Scientist: The target is 5-formyltetrahydrofolate cyclo-ligase from the TACK group of archaea: MEKDEIREKIWRMMVEKKVALPPFPVHGRIPNFKGAREAAMKLRNLDEYRKAEVLLCNPDSPQIHVREMALKDGKILVVATPRLSRGFIEVRGQDVSPTIRGMIERGRPVKPGDHKIDIFVAGSVAVSVEGYRLGKGTGYSDVEFRMWREAGSIDDRTLRVTTVHDIQVVEFVPRDEWDVPVDLISTPTRIIWTNLSKRL

The starting binder is an antibody Fv, with heavy (HC) and light (LC) variable domains: VH: QVQLQESGAGLVKPSETLSLTCGVAGGSISIYYSSWIRQPPGKGLEWIGEIVNGGSTYYNPSLKSRVTISVDTSKSQFSLKLSSVTAADTAVYYCARRELIKPTEELSDYWGQGTLVTVSS VL: DIQMTQSPSILSASVGDRVTITCRASQSIDDGLAWYQQKPGKAPTLVIYDADILGSGVPSRFSGTESGTEFTLTISSLQPDDFATYYCQQYWNYPFTFGQGTKLEIK

Structure prediction before any mutation:
């Protein structure tokens, strides 16, 4: 099954099964989902999260809960600006709104290389237990990761995670050399350490 | 550039089915949303519904089960059927298309010029 | 359903004026709001999407802002071409809904 076919199936199923949340339509987006906050809370309970100082998190809707908890927990949150038109911003403060506009109002410019990234949080349309993920087709998450990796901010200790609804965990995702895989999948119901994870 | 054109009967009898087609010219964007909106004479705009890539449809509940939107990709067309019409369904009907332009994420929004449909004996 | 309440219903202004049109959502819609301009006998045309992003080819005198559930369209220096009816539309949740419209007239 090709990438576009998997995307279409997941987008349709999430609406049909009543697990998608606004914004609509979900086509073309990383879909927001029922239980996104619960998936973020499961990530919050990991030792890797407790130790983390800096998170690079995608700006997509369902990741808002990860951004919110990171700010409330005193983490440094790095977020790409819309379309990468202004690069990246860093955001700090328990009182900062985790919406894109709220972060832009309070954030300040940061460049790849300015931080070591402890956790990279990617938005996904689909993900397999092997650790391969399918984005919305723009490639921005993969470009973001590469920019920070090439600047020395990301290394083998950086945890790569995604938060998704259980229905988005699929048997197969086509592999592409440029796609950024994940070590950990968090859903409303469970944590999955993927086959690509170095954790044993 | 995307261009849209509505076509169909401008006069429909009460209790019958209103049927319109929107022809779509241009566009190479892979993600788009095709919709119908109506405007009674001298009044505001009402969203009827949409069809997205892959054929999923979403309708205004105010029209209940009277509405069907469909797509014919081989003809680059999408259509509206509204059953059991009354005088309250008299309006200018617009088709519209919203495209997500890669790699930027810009939205492009295209409307047809509209076609008046009158429901009258 | 999310109700969109526009004010004022009619606004009279002169060329060169700064004008403001307001739209309030009955519940949170984040940035899922567009502004449309419609001239008599014509289809609506996009002015602003995602609350504050200019549509393609739209003059920079148009701007959008958001505070909570209140959305504002501003024209900084009104031009003759700007006299029209303006609608807000939310596309945050189904069904998508429009405000009642604001007619912007020559004073």
């Amino acid at each position: 099954m090709e990438k576009d076919e998997i995307r279409e199936k997941i987008w349709r199923m999430m609406v049909e099964k009543k697990v998608a949340l606004p914004p609509f339509p979900v086509h073309g987006r990383i879909p927001n989902f029922k239980g996104a906050r619960e998936a973020a809370m499961k990530l919050r309970n990991l030792d890797e999260y407790r130790k983390a100082e800096v998170l690079l998190c995608n700006p997509d809707s369902p990741q808002i809960h990860v951004r919110e908890m990171a700010l409330k927990d005193g983490k440094i949150l790095v977020v790409a600006t819309p379309r990468l038109s202004r690069g990246f911003i860093e955001v700090r403060g328990q009182d900062v709104s985790p919406t894109i506009r709220g972060m832009i109002e309070r954030g300040r410019p940061v460049k790849p290389g300015d931080h070591k990234i402890d956790i990279f949080v990617a938005g996904s349309v689909a993900v397999s237990v092997e650790g391969y993920r399918l984005g919305k087709g723009t490639g921005y998450s993969d470009v973001e990761f590469r920019m920070w990796r090439e600047a020395g901010s990301i290394d083998d200790r950086t945890l790569r995670v995604t938060t998704v609804h259980d229905i988005q965990v699929v048997e197969f995702v086509p592999r592409d050399e440029w796609d950024v895989p994940v070590d950990l999948i968090s859903t409303p119901t469970r944590i999955i350490w993927t086959n690509l994870s170095k954790r044993l | 550039q995307v261009q849209l054109q509505e076509s169909g009967a401008g006069l429909v009898k009460p209790s019958e089915t209103l049927s319109l087609t929107c022809g779509v010219a241009g566009g190479s964007i892979s993600i788009y949303y095709s919709s119908w909106i109506r405007q009674p004479p001298g009044k505001g705009l009402e969203w009827i519904g949409e069809i997205v890539n892959g054929g999923s449809t979403y309708y205004n509940p105010s029209l209940k089960s009277r509405v069907t939107i469909s797509v014919d990709t081989s003809k680059s067309q999408f259509s509206l059927k509204l059953s059991s019409v009354t005088a309250a369904d008299t309006a200018v009907y617009y088709c519209a298309r919203r495209e997500l332009i890669k790699p930027t994420e810009e939205l492009s929004d295209y409307w047809g010029q509209g076609t008046l449909v009158t429901v009258s004996s | 359903d999310i109700q969109m309440t526009q004010s004022p219903s009619i606004l009279s202004a002169s060329v060169g004026d700064r004008v403001t049109i307001t739209c309030r959502a009955s519940q949170s819609i984040d940035d899922g709001l567009a502004w449309y301009q419609q001239k008599p006998g014509k289809a609506p045309t996009l002015v602003i999407y995602d609350a504050d992003i200019l549509g393609s080819g739209v003059p920079s005198r148009f701007s959008g802002t958001e505070s909570g559930t209140e959305f504002t369209l501003t024209i900084s220096s009104l031009q003759p071409d700007d006299f029209a009816t303006y609608y807000c539309q939310q596309y945050w949740n189904y069904p998508f809904t429009f405000g009642q419209g604001t007619k912007l007239e020559i004073k």

Where do they meet?

Colleague: Mainly at the target loop from P22 to G28, numbering each chain sequentially rather than by an antibody scheme. LC W92, N93, Y94 and F96 gather around target P22, P23 and F24, while HC I31, Y33, V52 and Y58 cover target P25, H27 and G28 and the helix residues W11 and V15. Salt bridges join HC E105 to target K136, and LC D52 and E66 to target R101. All structures and binding effects here are computed, and only experiments could confirm them.

Scientist: The first trial is HC S56E, in CDR-H2. What happens?

Colleague: Affinity is expected to stay about the same. Serine only grazes target R12, whereas glutamate rests against it but also approaches target E16, so repulsion may cancel the added contact. The starting design remains the template, meaning the best design so far.

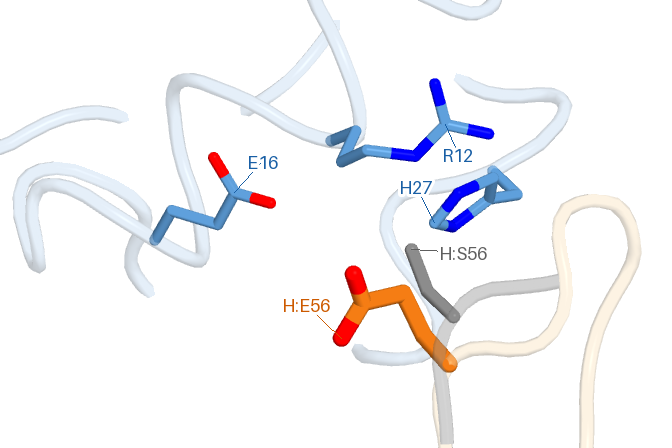
HC S56E with target R12, E16 and H27, showing the old side chain in gray, the new in orange and target residues in blue. Only one of the repeated predictions is pictured each time, with dashes for its possible hydrogen bonds; the text counts only contacts that most of the models share.

Scientist: What about HC N53Q + LC Y94Q, in CDR-H2 and CDR-L3?

Colleague: That pair is expected to reduce affinity. HC 53 stays in marginal contact with target E8 and H27, but LC 94 gives up its packing against target F24, and HC Y58 loses target V15. The missing aromatic ring is a plausible cause, though the two replacements are not separated.

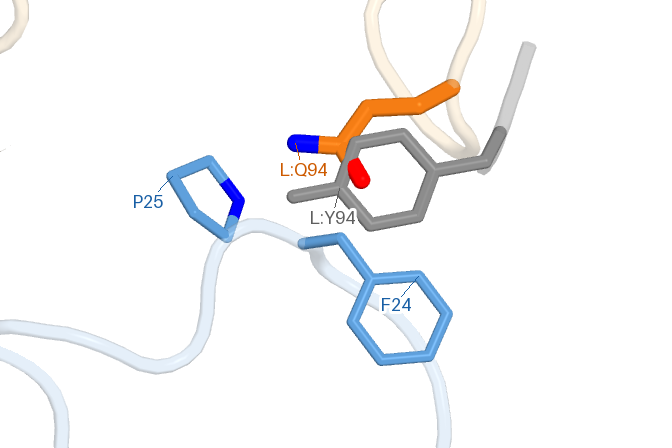
LC Y94Q with target F24 and P25.

Scientist: And reversing a charge in CDR-H3 with HC K102E?

Colleague: No real change in affinity is predicted. Lysine skims target K136 and G137, and glutamate skims K136 and T138, perhaps too loosely for charge to matter. The template stands.

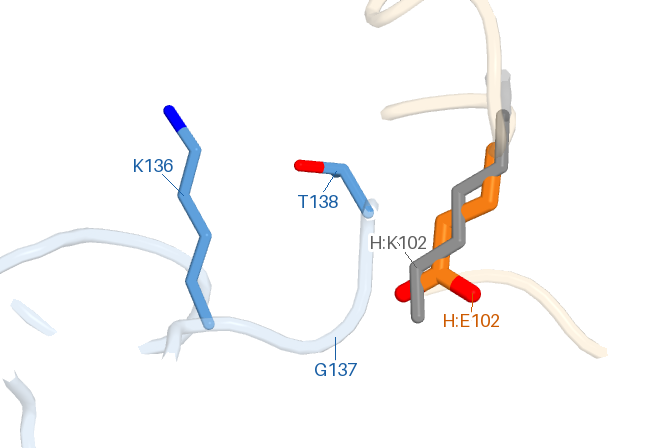
HC K102E beside target K136, G137 and T138.

Scientist: How does HC N53S fare?

Colleague: It is expected to enhance affinity and joins the template. Where asparagine merely brushes target E8 and H27, serine makes a hydrogen bond to H27. The shorter side chain probably places its polar group at a distance that suits the histidine, which neither asparagine nor glutamine manages.

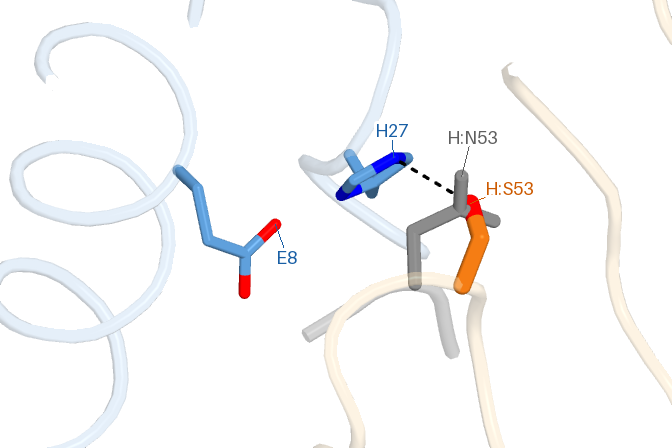
HC N53S with target E8 and H27.

Scientist: Next is LC D52S + LC N93D, in CDR-L2 and CDR-L3.

Colleague: Together they are expected to reduce affinity, so neither is kept. LC 52 loses its salt bridge to target R101, and LC 93 retains target F24 but lets go of P22. HC T104 gains contact with target P82, apparently without compensating. Either replacement could be responsible.

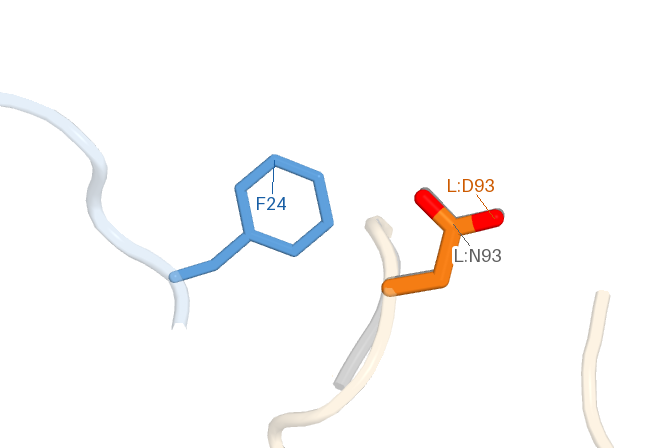
LC N93D with target F24, the old binder laid onto the new pose.

Scientist: Suppose the pair is HC S53N + LC N93D?

Colleague: Reduced affinity is expected here too. Restoring asparagine removes the hydrogen bond to target H27, while LC D93 keeps both target P22 and F24 this time. Undoing the serine could account for the loss, so the aspartate's share is uncertain.

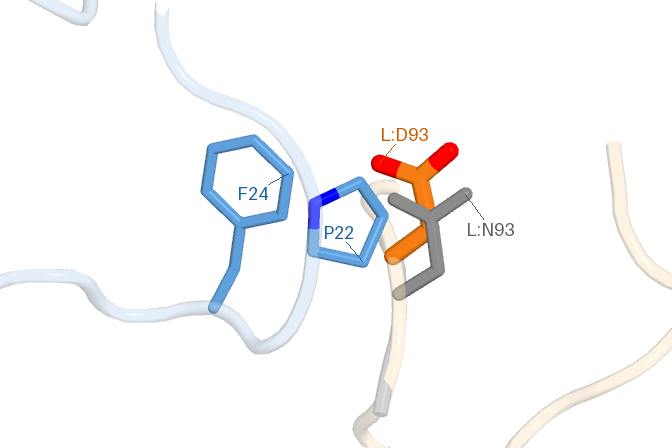
LC N93D with target P22 and F24.

Scientist: What does HC S56I do?

Colleague: It is expected to leave affinity much as it is. Isoleucine lies against target R12 and H27, where serine only brushes E8 and R12. Elsewhere, HC E105 gains packing with target K136, but LC E66 loses its salt bridge to target R101. These shifts may balance, and the template is unchanged.

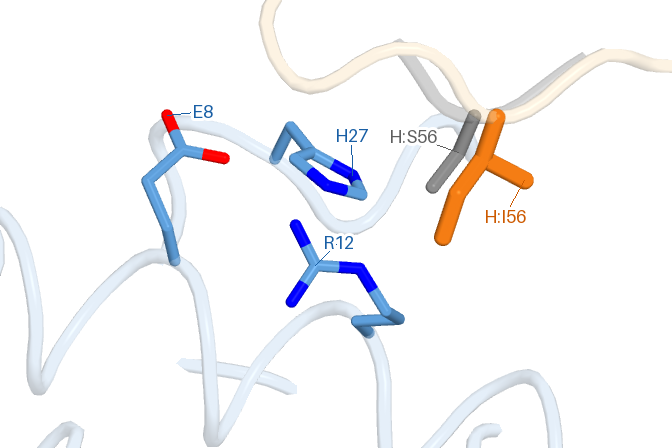
HC S56I among target E8, R12 and H27.

Scientist: And HC I101D, in CDR-H3, as part of HC I101D + LC D52S?

Colleague: Predicted affinity holds roughly level, and the pair is not adopted. HC 101 has no lasting target contact in either form. The bridge from LC 52 to target R101 disappears again, as does the packing of HC Y33 against target H27. That bridge therefore seems dispensable, which casts some suspicion on LC N93D in the earlier pairing.

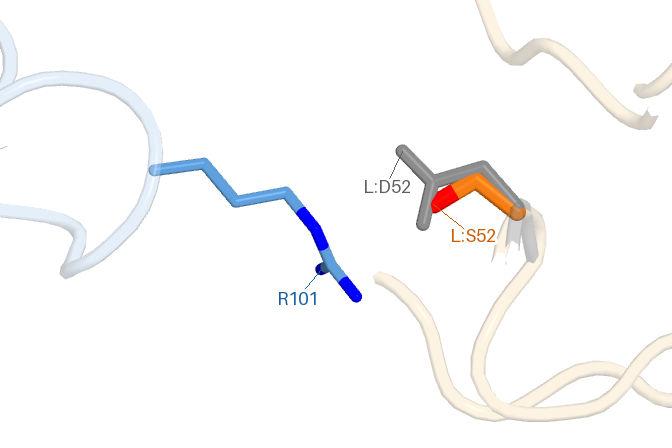
LC D52S with target R101, the old binder superimposed on the new pose.

Scientist: How about LC F96H, in CDR-L3?

Colleague: Little difference in affinity is expected. Phenylalanine's nonpolar contact with target F24 and P25 gives way to a hydrogen bond from histidine to the F24 backbone. It looks like an even trade, and the template keeps phenylalanine.

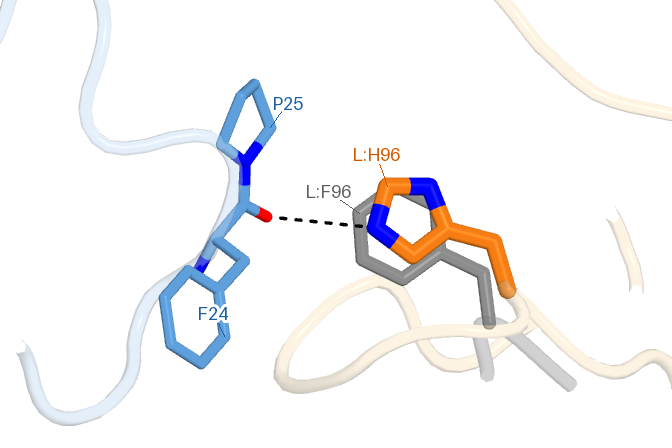
LC F96H beside target F24 and P25.

Scientist: In the same loop, what comes of LC Y91E?

Colleague: This replacement is expected to enhance affinity and is carried forward. Both tyrosine and glutamate make only glancing contact with target F24, so the contacts do not explain the gain.

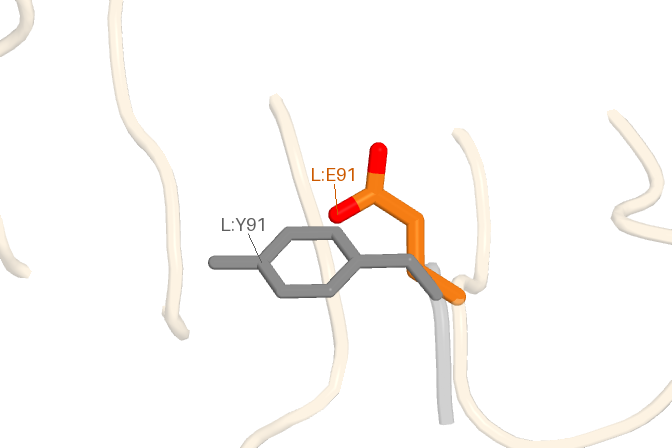
LC Y91E, with no target residue close enough to be drawn.

Scientist: And LC F96D?

Colleague: It is expected to reduce affinity sharply, so the template stays. Aspartate has no stable target contact, leaving F24 and P25 without the ring that sits against them. HC V52 picks up target P25, but HC K102 loses a hydrogen bond to the target K136 backbone, and HC E105 loses target R83. Since histidine is tolerated, the position probably needs a ring that reaches the loop, and a short, charged group is poorly suited to these nonpolar neighbors.

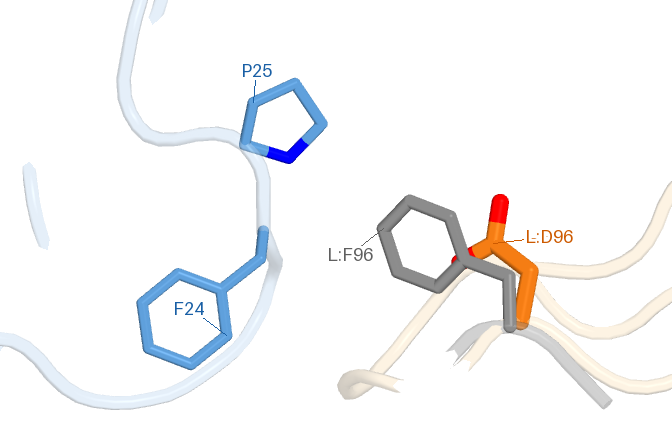
LC F96D with target F24 and P25.

Scientist: What about HC S56I + LC G32K, which brings in CDR-L1?

Colleague: The combination is expected to enhance affinity and becomes the template. Isoleucine settles against target R12, V15 and H27, where serine hardly engages. Lysine reaches target P23 from a position with no steady contact before, although it nears the like charge of target R29. HC V52 gains target P25, HC I31 loses target G28, and HC K102 comes close to target R7. Added packing plausibly outweighs the repulsion. HC S56I alone is neutral on an earlier template, so the gain may need the lysine or both replacements.

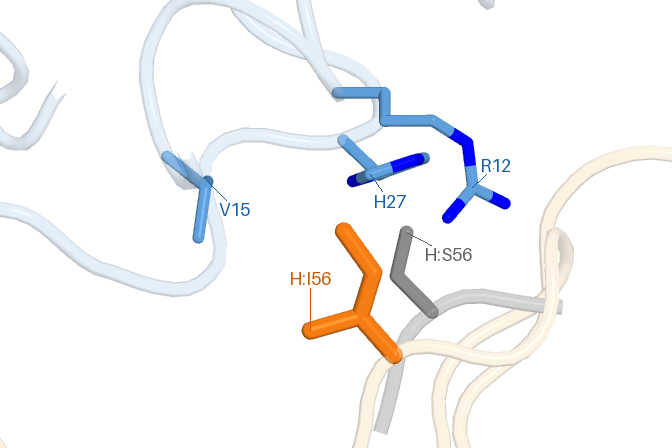
HC S56I with target R12, V15 and H27.

Scientist: Back in CDR-H3, how does HC K102L compare?

Colleague: Affinity is expected to be essentially unaltered, and lysine stays. Leucine removes the like charge near target R7 and leans on target G137, but forfeits the hydrogen bond to the K136 backbone. HC I31 regains target G28 while LC Y94 loses target P25, so gains and losses may offset.

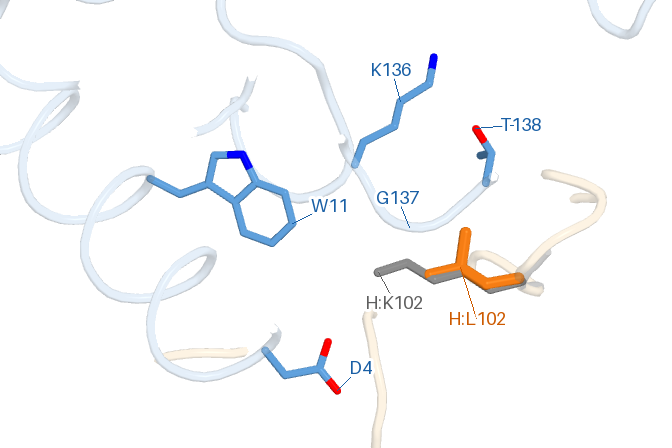
HC K102L with target D4, W11, K136, G137 and T138.

Scientist: What is the effect of LC W92Y, in CDR-L3?

Colleague: The prediction is for similar affinity, so the template retains tryptophan. Both rings cover target P22 and P23, and the main-chain hydrogen bond with target F24 persists. Either aromatic face seems adequate for these prolines.

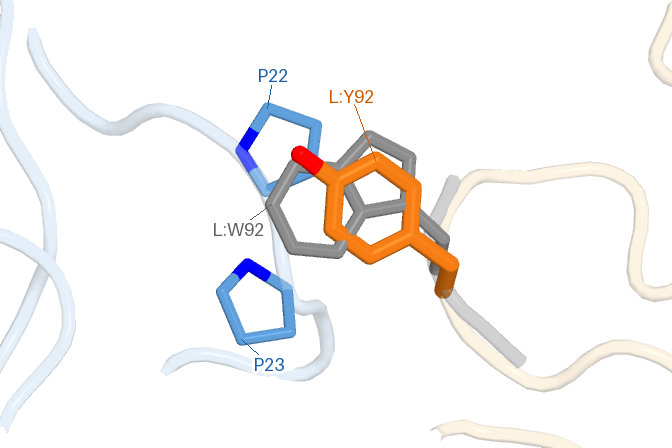
LC W92Y against target P22 and P23.

Scientist: And HC T104E + LC Y94F, in CDR-H3 and CDR-L3?

Colleague: They are expected neither to enhance nor to reduce affinity appreciably, and are left out. HC 104 remains at the fringe of target R83 and Y140. Phenylalanine holds target F24 but not P25, and HC K102 no longer sits near target R7. Set beside the glutamine trial, this suggests the ring at LC 94 matters more than its hydroxyl, though both results come from pairs.

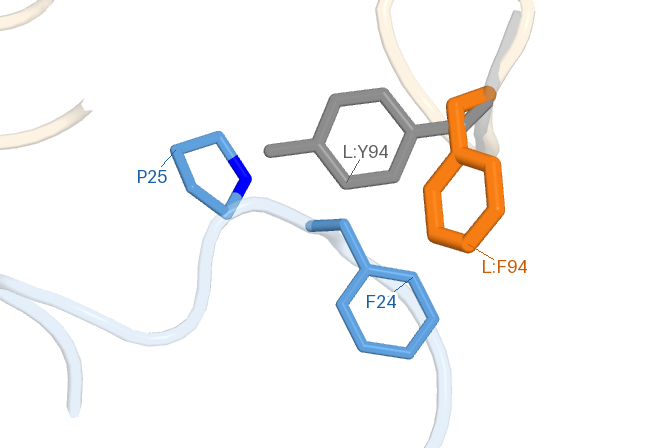
LC Y94F with target F24 and P25.

Scientist: Which design is best overall?

Colleague: The one carrying HC N53S + HC S56I + LC G32K + LC Y91E. Its modelled interface is confident, and the replacements together are expected to enhance affinity greatly over the start. Its sequence is: VH: QVQLQESGAGLVKPSETLSLTCGVAGGSISIYYSSWIRQPPGKGLEWIGEIVSGGITYYNPSLKSRVTISVDTSKSQFSLKLSSVTAADTAVYYCARRELIKPTEELSDYWGQGTLVTVSS VL: DIQMTQSPSILSASVGDRVTITCRASQSIDDKLAWYQQKPGKAPTLVIYDADILGSGVPSRFSGTESGTEFTLTISSLQPDDFATYYCQQEWNYPFTFGQGTKLEIK

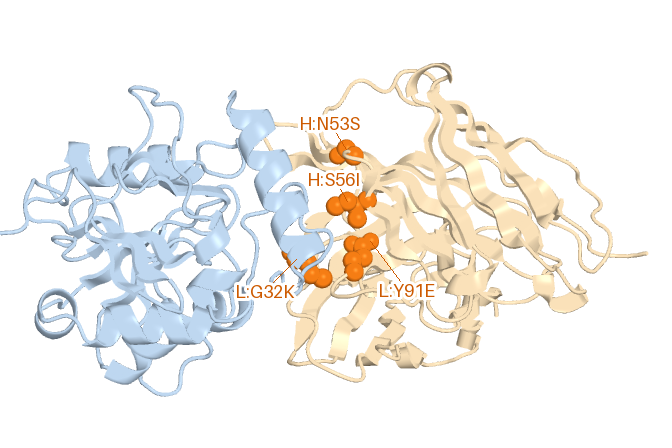
The whole final complex, with the target pale blue, the binder pale orange and side chains that differ from the start as orange spheres.

Scientist: So what does this target want from a binder?

Colleague: The predictions favor rings around target P22 to P25: tryptophan or tyrosine at LC 92, tyrosine or probably phenylalanine at LC 94, and phenylalanine or histidine at LC 96. Around target H27 and the adjacent helix, they favor a small hydrogen-bonding serine at HC 53, amid the packing of HC I31, Y33, V52 and Y58. Isoleucine at HC 56 and lysine at LC 32 are favored as a pair, and glutamate at LC 91 for reasons that remain unclear. HC E105 keeps its salt bridge to target K136, while HC 102 accepts quite different side chains.

Above all, the predictions argue against aspartate at LC 96. With less certainty, they also discourage glutamine at LC 94 and aspartate at LC 93, both beside target F24.